# Minibinder variants against a DUF695 domain-containing protein

The target was a DUF695 domain-containing protein from Gammaproteobacteria.

Target sequence: MLKKLFGKKEELKENEVRVVIPEEEFGILEWKEDDLPCIGVLNSALKDFEPKKIFSWHLSVIIDYEELIDKGMPSQEERDIVDPFCDQLDEEIKAGGNALFLIRETWNGTRRMVWRVYDPEIADSHLKYILEHHRYPRQFDYHMAQDMEWEQAKWYFNQIKT

Starting binder sequence: MKKVDSLEGLREAIRELAEALEVEDEELIEETIEYVIDALEEYPEVNEVYVKAFTDKESGDKVLVAVLRKVEDGEKEVLFLKLLLN

Backbone model:
């Protein structure tokens, strides 16, 4: 028997959008890009997520490590600095259900964090606040583009063996 | 986004957001507040409420987004409400 989480009203008004966000499940991906290792931690719970068009914005944040070890990987000291920032940023970007965490990647001296975003203005204003107030331990840039069909996520999900 | 913990907090948060966007129509602000409160009454299972406001770059509209959320056992059901303040 299916149960409604939001009471008895079955039709949504034009200004209303309803989604169910699954609990995150993490899988590790490893590949090479430009002959350097790339290690990704993918939220595999999103593989069959619907409705994709609600989270139509692909947000990528790229953070520069300062101290590297072999093959472009960060030192443990760098990870100890960057990981707490990424954890806090993830909480902040996802706040209120505005984003879904997709993947974090380590490649060639960088950490890349990727989300699928509902309202780009909410995410953009927060990232601008972080930049304007210098609330980051390492330099970063970000890019956000509309991607209604999740084309930029398909490759990641195709790497999951089912 | 700003999490609100009470109906009084919701009213104050929406007024602060409207003020920050320089919305001067007090009747519209009250109608917006009552819309969100009516939605909360319709969905009594909601246990988290968030609000944010901004100016839409494409349309120029002043927009309030209210997020009504039920969090249960790691899953989250979310209802987004977009309301115009202009």
């Amino acid at each position: 028997m299916l149960k409604k989480l939001f009471g008895k009203k079955e039709e949504l008004k034009e200004n209303e959008v309803r989604v169910v966000i699954p609990e995150e499940e993490f899988g590790i991906l490893e590949w090479k890009e430009d002959d350097l290792p790339c290690i990704g931690v993918l939220n595999s719970a999103l593989k069959d997520f619907e409705p994709k068009k609600i989270f139509s914005w692909h947000l990528s944040v790229i953070i520069d490590y300062e101290e590297l070890i072999d093959k472009g990987m960060p030192s443990q000291e760098e990870r100890d600095i960057v990981d707490p920032f990424c954890d806090q940023l993830d909480e902040e970007i996802k706040a209120g259900g505005n984003a879904l965490f997709l993947i974090r990647e380590t490649w060639n001296g960088t950490r890349r964090m990727v989300w699928r975003v509902y309202d780009p203005e909410i995410a953009d204003s927060h990232l601008k606040y972080i930049l304007e107030h210098h609330r980051y331990p390492r330099q970063f840039d970000y890019h956000m583009a509309q991607d209604m069909e999740w084309e930029q996520a398909k490759w990641y999900f195709n790497q999951i063996k089912t | 986004m700003k999490k609100v913990d009470s109906l009084e907090g919701l009213r104050e948060a929406i007024r602060e957001l409207a003020e920050a966007l320089e919305v001067e129509d007090e009747e519209l602000i009250e109608e917006t507040i009552e819309y969100v409160i009516d939605a909360l009454e319709e969905y009594p299972e909601v246990n988290e409420v968030y609000v944010k406001a901004f100016t839409d770059k494409e349309s120029g509209d002043k927009v309030l987004v209210a997020v009504l959320r039920k969090v249960e056992d790691g899953e989250k059901e979310v209802l987004f409400l977009k309301l115009l303040l202009n």

All structures and effects on binding were computed rather than measured.

## Step 1: L68H/E77K

Following L68H/E77K, predicted affinity decreased relative to the template (the best design so far, initially the starting binder). Binder E77, on strand 3, had formed a salt bridge with target R18 and lain against L5, F6 and V20, whereas binder L68, on strand 2, had no stable contact. The variant could not be placed reliably, so repulsion between the new lysine and target R18 was only one possible explanation.

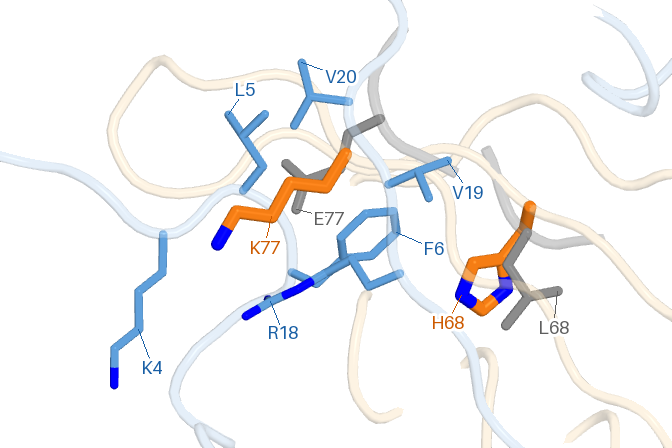
L68H/E77K overlaid on the template pose near target L5, F6, R18 and V20, with old side chains in gray, new ones in orange and target residues in blue. Throughout, dashed lines are the polar contacts of just the one model drawn; the discussion ignores those that don't recur across predictions.

## Step 2: V67S

Grafting V67S onto the template greatly improved its modelled grip on the target. On strand 2, valine had only grazed target G96, whereas serine settled against this loop glycine and hydrogen-bonded to its backbone. A small hydroxyl side chain probably suited the exposed main chain. Binder Y50 and F54 also gained packing against target A95 and I122, respectively. The variant became the template.

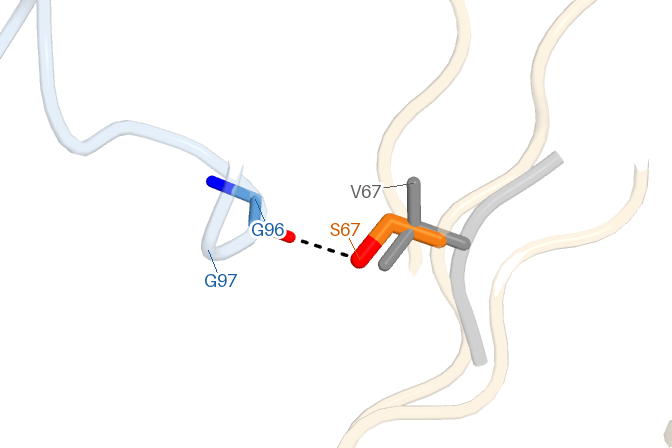
V67S beside target G96 and G97.

## Step 3: K52D/L79T/L81I

K52D/L79T/L81I was predicted to make the binder bind better. On strand 3, T79 hydrogen-bonded to target R18, where leucine had only packed. Binder D52 (strand 1) and I81 (strand 3) kept their predecessors' contacts with target I122 and E16, respectively. Binder Y43 gained a hydrogen bond to target E16, while binder F80 lost contact with target V17. The new polar contacts may have helped, but no mutation could be credited alone. All three were carried forward.

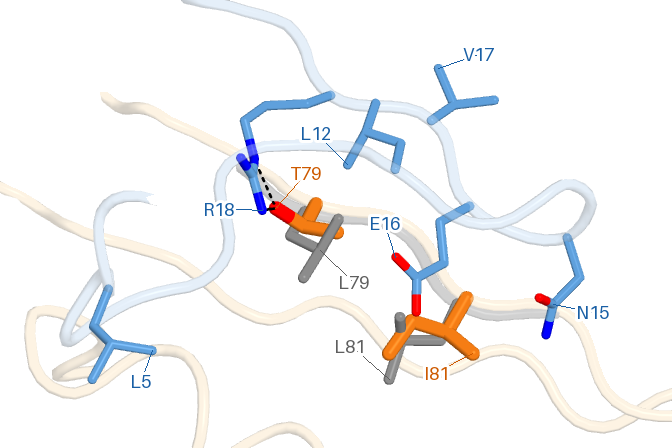
L79T and L81I near target E16, V17 and R18.

## Step 4: K57A/E77L

With K57A/E77L, the modelled binder appeared to bind about as tightly. Loop residue 57 exchanged its salt bridges to target E121 and D124 for a backbone hydrogen bond to E121. It also shed a positive charge near target K128, which may have offset the loss. Binder L77 only brushed target V19 and V20, whereas glutamate had rested against R18 and V20. The template was retained.

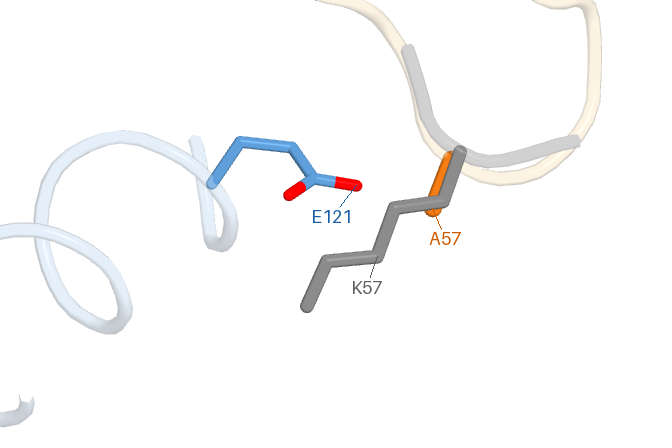
K57A near target E121, with the old binder overlaid on the new pose.

## Step 5: K82Q

Predicted affinity for the K82Q variant stayed about the same. On strand 3, glutamine gave up the salt bridge to target D119 and hydrogen-bonded to Y118 instead of packing against it. Backbone bonds to target N15 persisted, suggesting that they mattered more than the charge. The mutation was not kept.

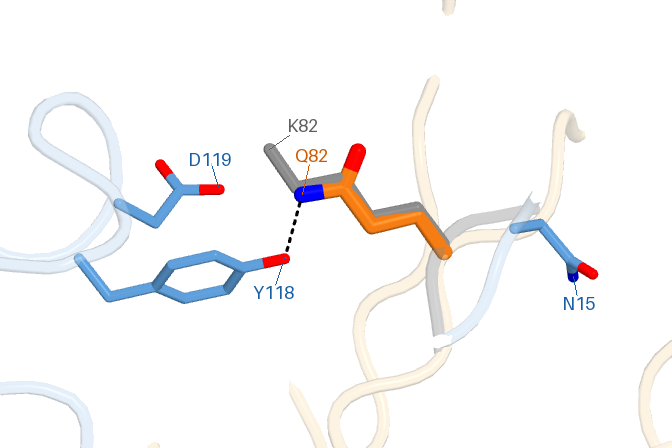
K82Q with target N15, Y118 and D119.

## Step 6: F54Y/R69I

When F54Y/R69I was introduced, computed binding went up. On strand 1, Y54 preserved the ring's packing against target D119, E121 and I122 and added a hydrogen bond to D119. On strand 2, the shorter, uncharged I69 lay against target G96, as arginine had. Either mutation could have been responsible, and both entered the template.

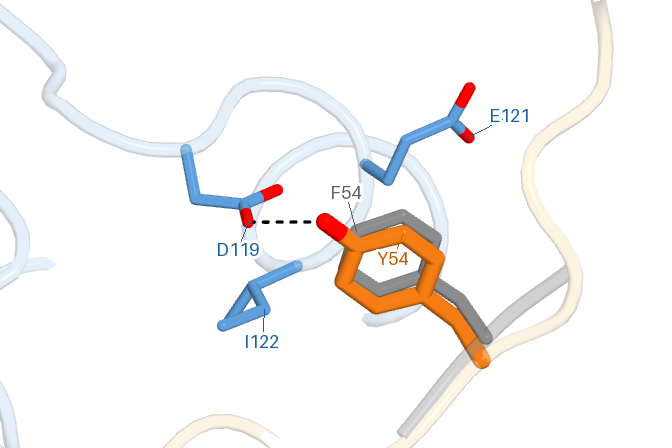
F54Y beside target D119, E121 and I122.

## Step 7: Y54E/V65G/V78Q

Following Y54E/V65G/V78Q, predicted affinity fell sharply below that of the template. Binder E54 lost contact with target D119 and put an acid beside E121, although it hydrogen-bonded to S125. On strand 2, G65 no longer reached target I122. On strand 3, Q78 kept its backbone pairing with target V19 and added hydrogen bonds to the G96 and G97 backbone. Loss of nonpolar cover around target I122 plausibly outweighed these bonds, and the variant was dropped.

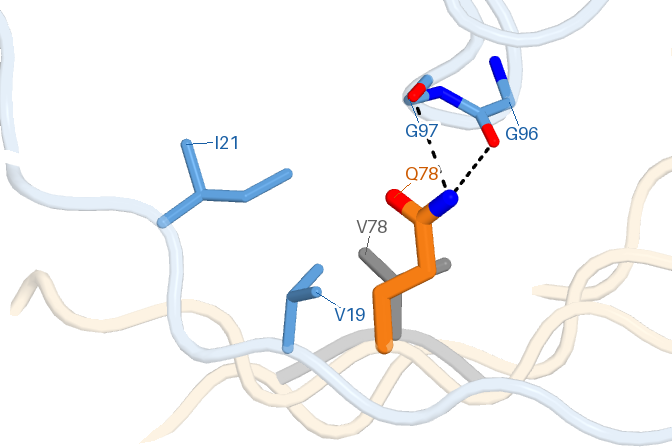
V78Q among target V19, I21, G96 and G97.

## Step 8: D56E

Adding D56E to the template left its modelled grip essentially unchanged. On strand 1, aspartate had sat near the like-charged target E121. The longer glutamate made only glancing contact with it, and binder K57 lost its salt bridge there. Any relief of repulsion may thus have been cancelled, and D56 was kept.

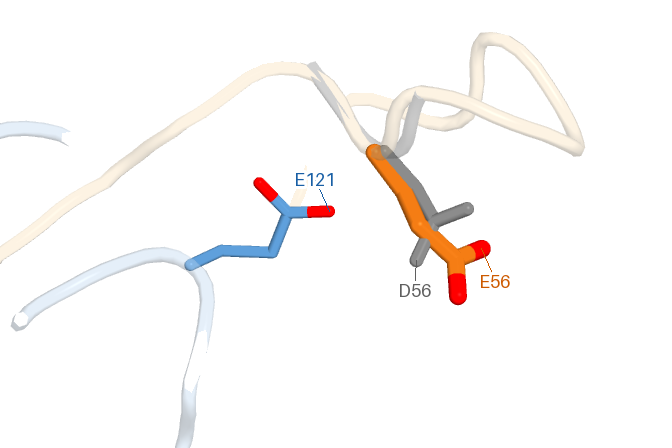
D56E near target E121.

## Step 9: K57N

K57N was predicted to make the binder bind no differently. Asparagine only skimmed target E121, without the salt bridges to E121 and D124 or the like charge near K128. As in step 4, this loop lysine seemed to offer little net benefit. The template stood.

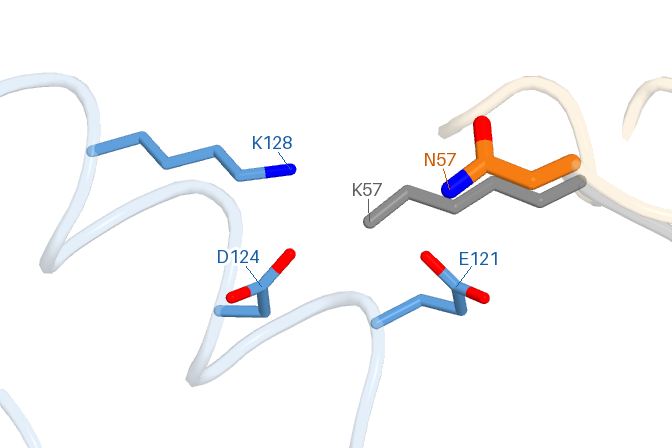
K57N with target E121, D124 and K128.

## Step 10: Y43M/Y54M/V78M

With Y43M/Y54M/V78M, the modelled binder appeared to bind less tightly. Binder loop residue 43 lost its hydrogen bond to target R18, and residue 54 lost both its bond to and packing against target D119. The larger M78 added contact with target V19 and G97, while binder F80 lost target N98. Removing the tyrosines may have cost more than this packing returned, though the effects were not separated. None of the mutations was kept.

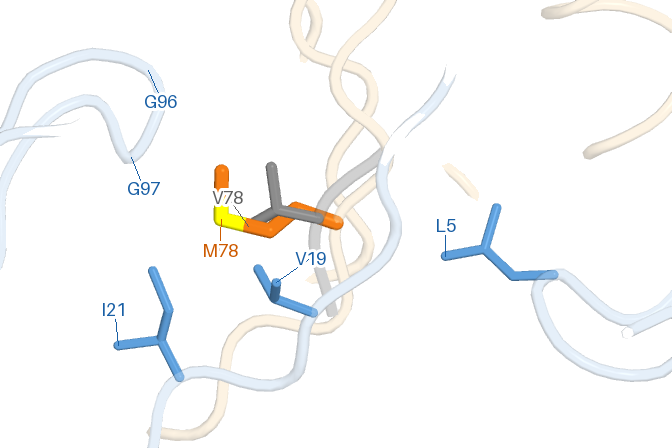
V78M among target V19, I21, G96 and G97.

## Step 11: K70T

Predicted affinity for the K70T variant remained level with the template's. Neither side chain at this strand 2 position engaged the target consistently, which probably explained the tolerance. K70 was retained.

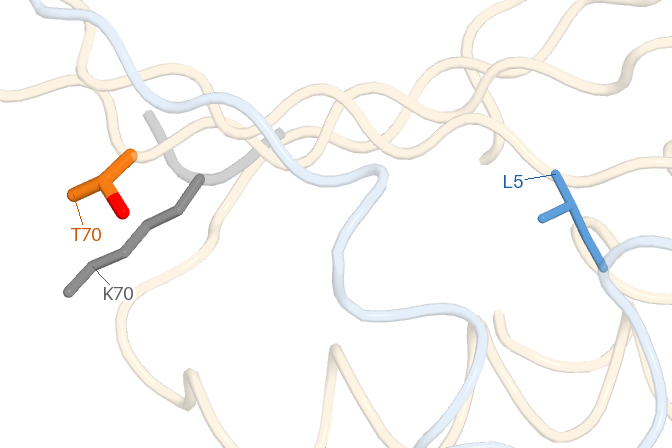
K70T with target L5.

## Step 12: Y35F/E45D/E75K

When Y35F/E45D/E75K was made, computed binding held steady. On helix 2, F35 traded hydrogen bonds to target N15 and E16 for nonpolar contact with L12. Binder loop residue 45 had no stable contact in either form. On strand 3, K75 gave up packing against target V20 and only grazed I21 and E23. The template was unchanged.

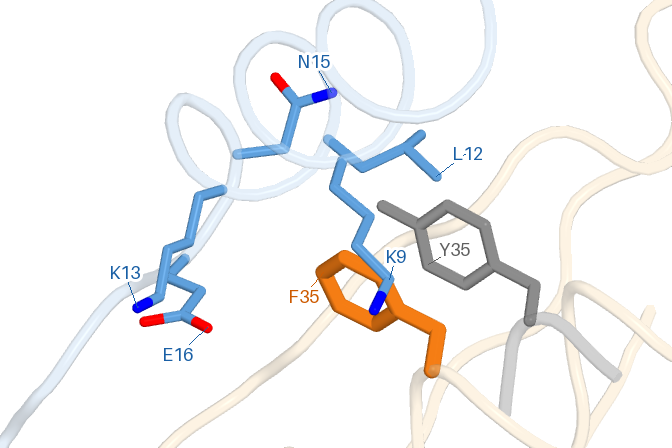
Y35F near target K9, L12, N15 and E16.

## Step 13: Y35F

Following Y35F alone, predicted affinity was maintained. Without its hydroxyl, the ring again lost its bonds to target N15 and E16 and leaned on L12, suggesting that hydrophobic contact could stand in for these polar ones. Tyrosine stayed in the template.

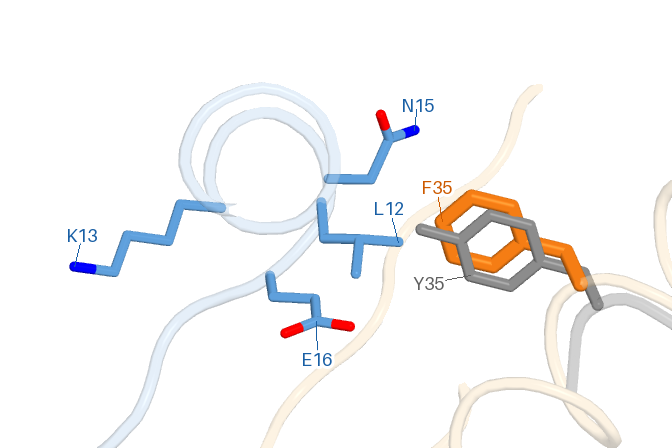
Y35F with target L12, K13, N15 and E16.

## Step 14: E19K/V36I/T79L

Grafting E19K/V36I/T79L onto the template left its predicted grip much as it was. Binder helix positions 19 and 36 had no lasting target contact before or after. T79, which in this template simply rested against target R18, gave way to a leucine lightly touching R18 and nearby residues. Threonine therefore seemed dispensable here, but the variant was not adopted.

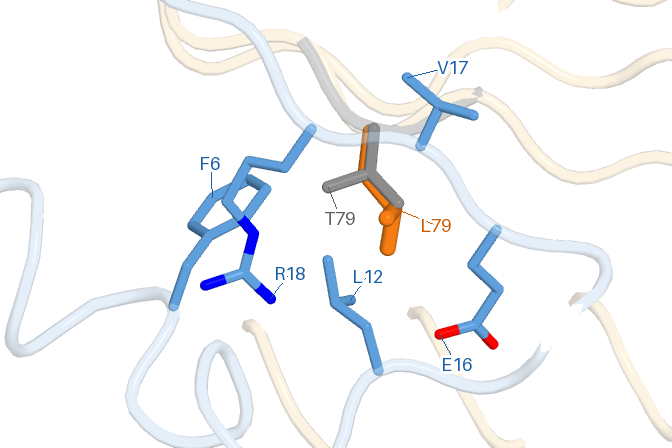
T79L near target F6, L12, E16, V17 and R18.

## Step 15: Y35E/Y54F

Y35E/Y54F made no appreciable difference to predicted binding. Binder E35 disengaged from target N15 and E16, while binder F54 lost the hydrogen bond to target D119 but still covered D119, E121 and I122. This suggested that the ring mattered more than its hydroxyl, and that R69I may have contributed in step 6. The template was retained.

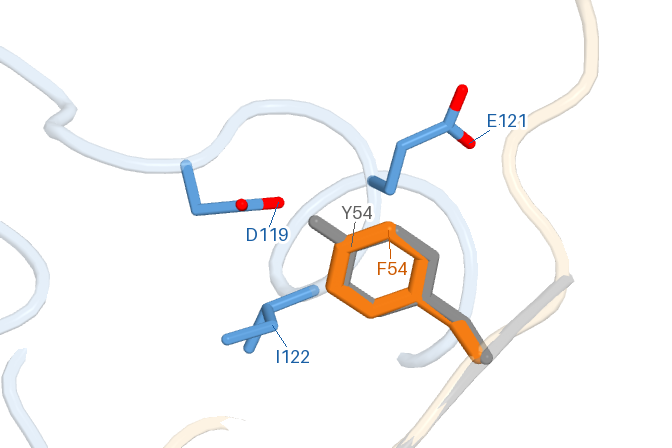
Y54F beside target D119, E121 and I122.

## Step 16: E45D

With E45D, the modelled binder appeared to bind just as tightly. The mutation shortened a loop side chain without altering its charge, and neither form had a persistent target contact. It was not carried forward.

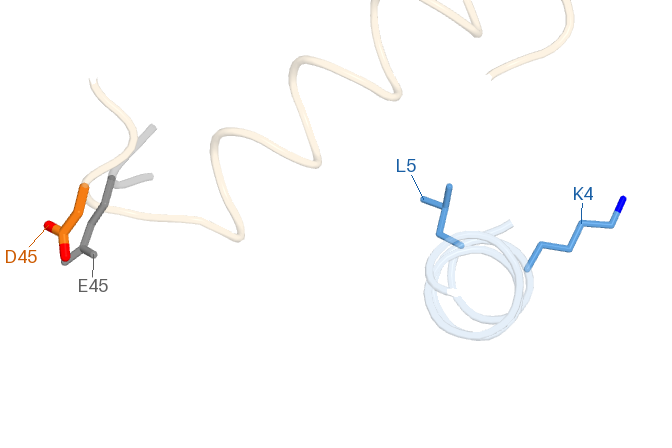
E45D with target K4 and L5.

## Step 17: Y43D

Predicted affinity for the Y43D variant stayed about the same. Aspartate lost the tyrosine's hydrogen bond and packing with target R18 and formed no salt bridge in return. The contacts did not explain this tolerance, which hinted that the decline in step 10 arose at binder position 54 or 78. Y43 was kept.

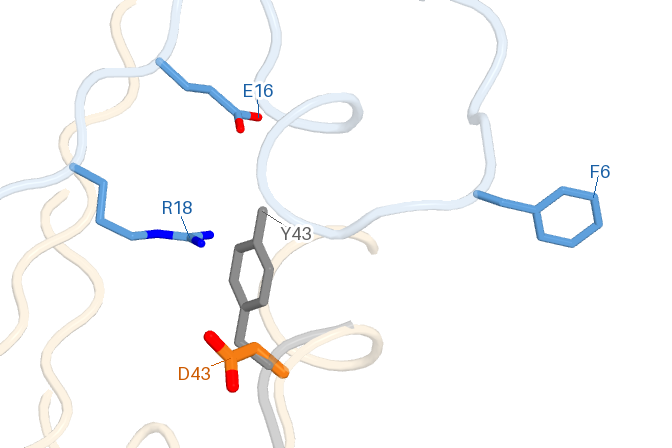
Y43D near target F6, E16 and R18.

## Step 18: K76E

When K76E was introduced, computed binding stayed put. This strand 3 residue paired with target I21 through its backbone both before and after, probably explaining why charge reversal was tolerated. The mutation was not adopted.

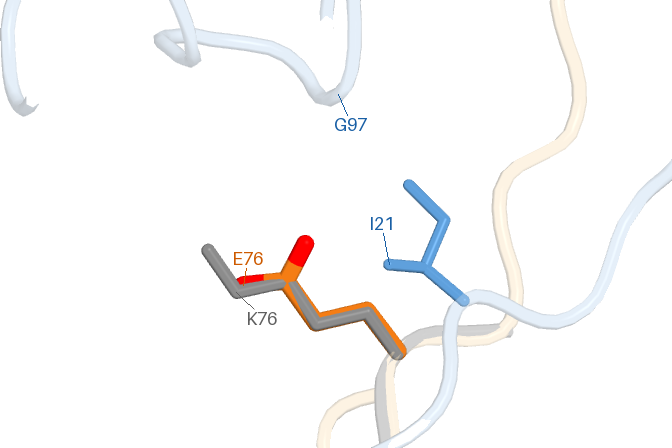
K76E with target I21 and G97.

## The best design and what the predictions favored

The best design, K52D/F54Y/V67S/R69I/L79T/L81I, came from step 6. It was predicted to bind far better than the starting binder, with a confidently modelled interface.

Final sequence: MKKVDSLEGLREAIRELAEALEVEDEELIEETIEYVIDALEEYPEVNEVYVDAYTDKESGDKVLVASLIKVEDGEKEVTFIKLLLN

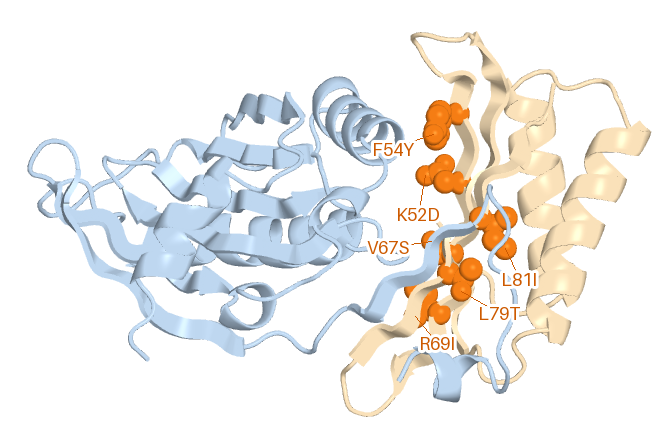
The final complex, with the target in pale blue, the binder in pale orange and side chains that differ from the start as orange spheres.

The favored designs paired binder strand 3 with the target's main chain, joining binder residues 76, 78, 80 and 82 to target I21, V19, V17 and N15. Side chains at 76 and 82 tolerated the changes tried. Nonpolar V78 lay against target I21, and aromatic F80, never varied, contacted target V17, F55, G97, N98 and Y118.

The clearest preference was for a small hydrogen-bonding residue, serine, at binder position 67 against the target G96 backbone, with I69 alongside. The predictions also favored an aromatic ring at binder position 54, over target D119, E121 and I122, and probably a nonpolar side chain at 65. Side-chain hydrogen bonds and salt bridges from binder positions 35, 43, 57 and 82 appeared expendable.

The disfavored variants either replaced the ring at 54 together with V78, worst of all when V65 also became glycine, or combined histidine at 68 with lysine at 77, near target R18. These cautions applied to the combinations, since none of their mutations was tested alone.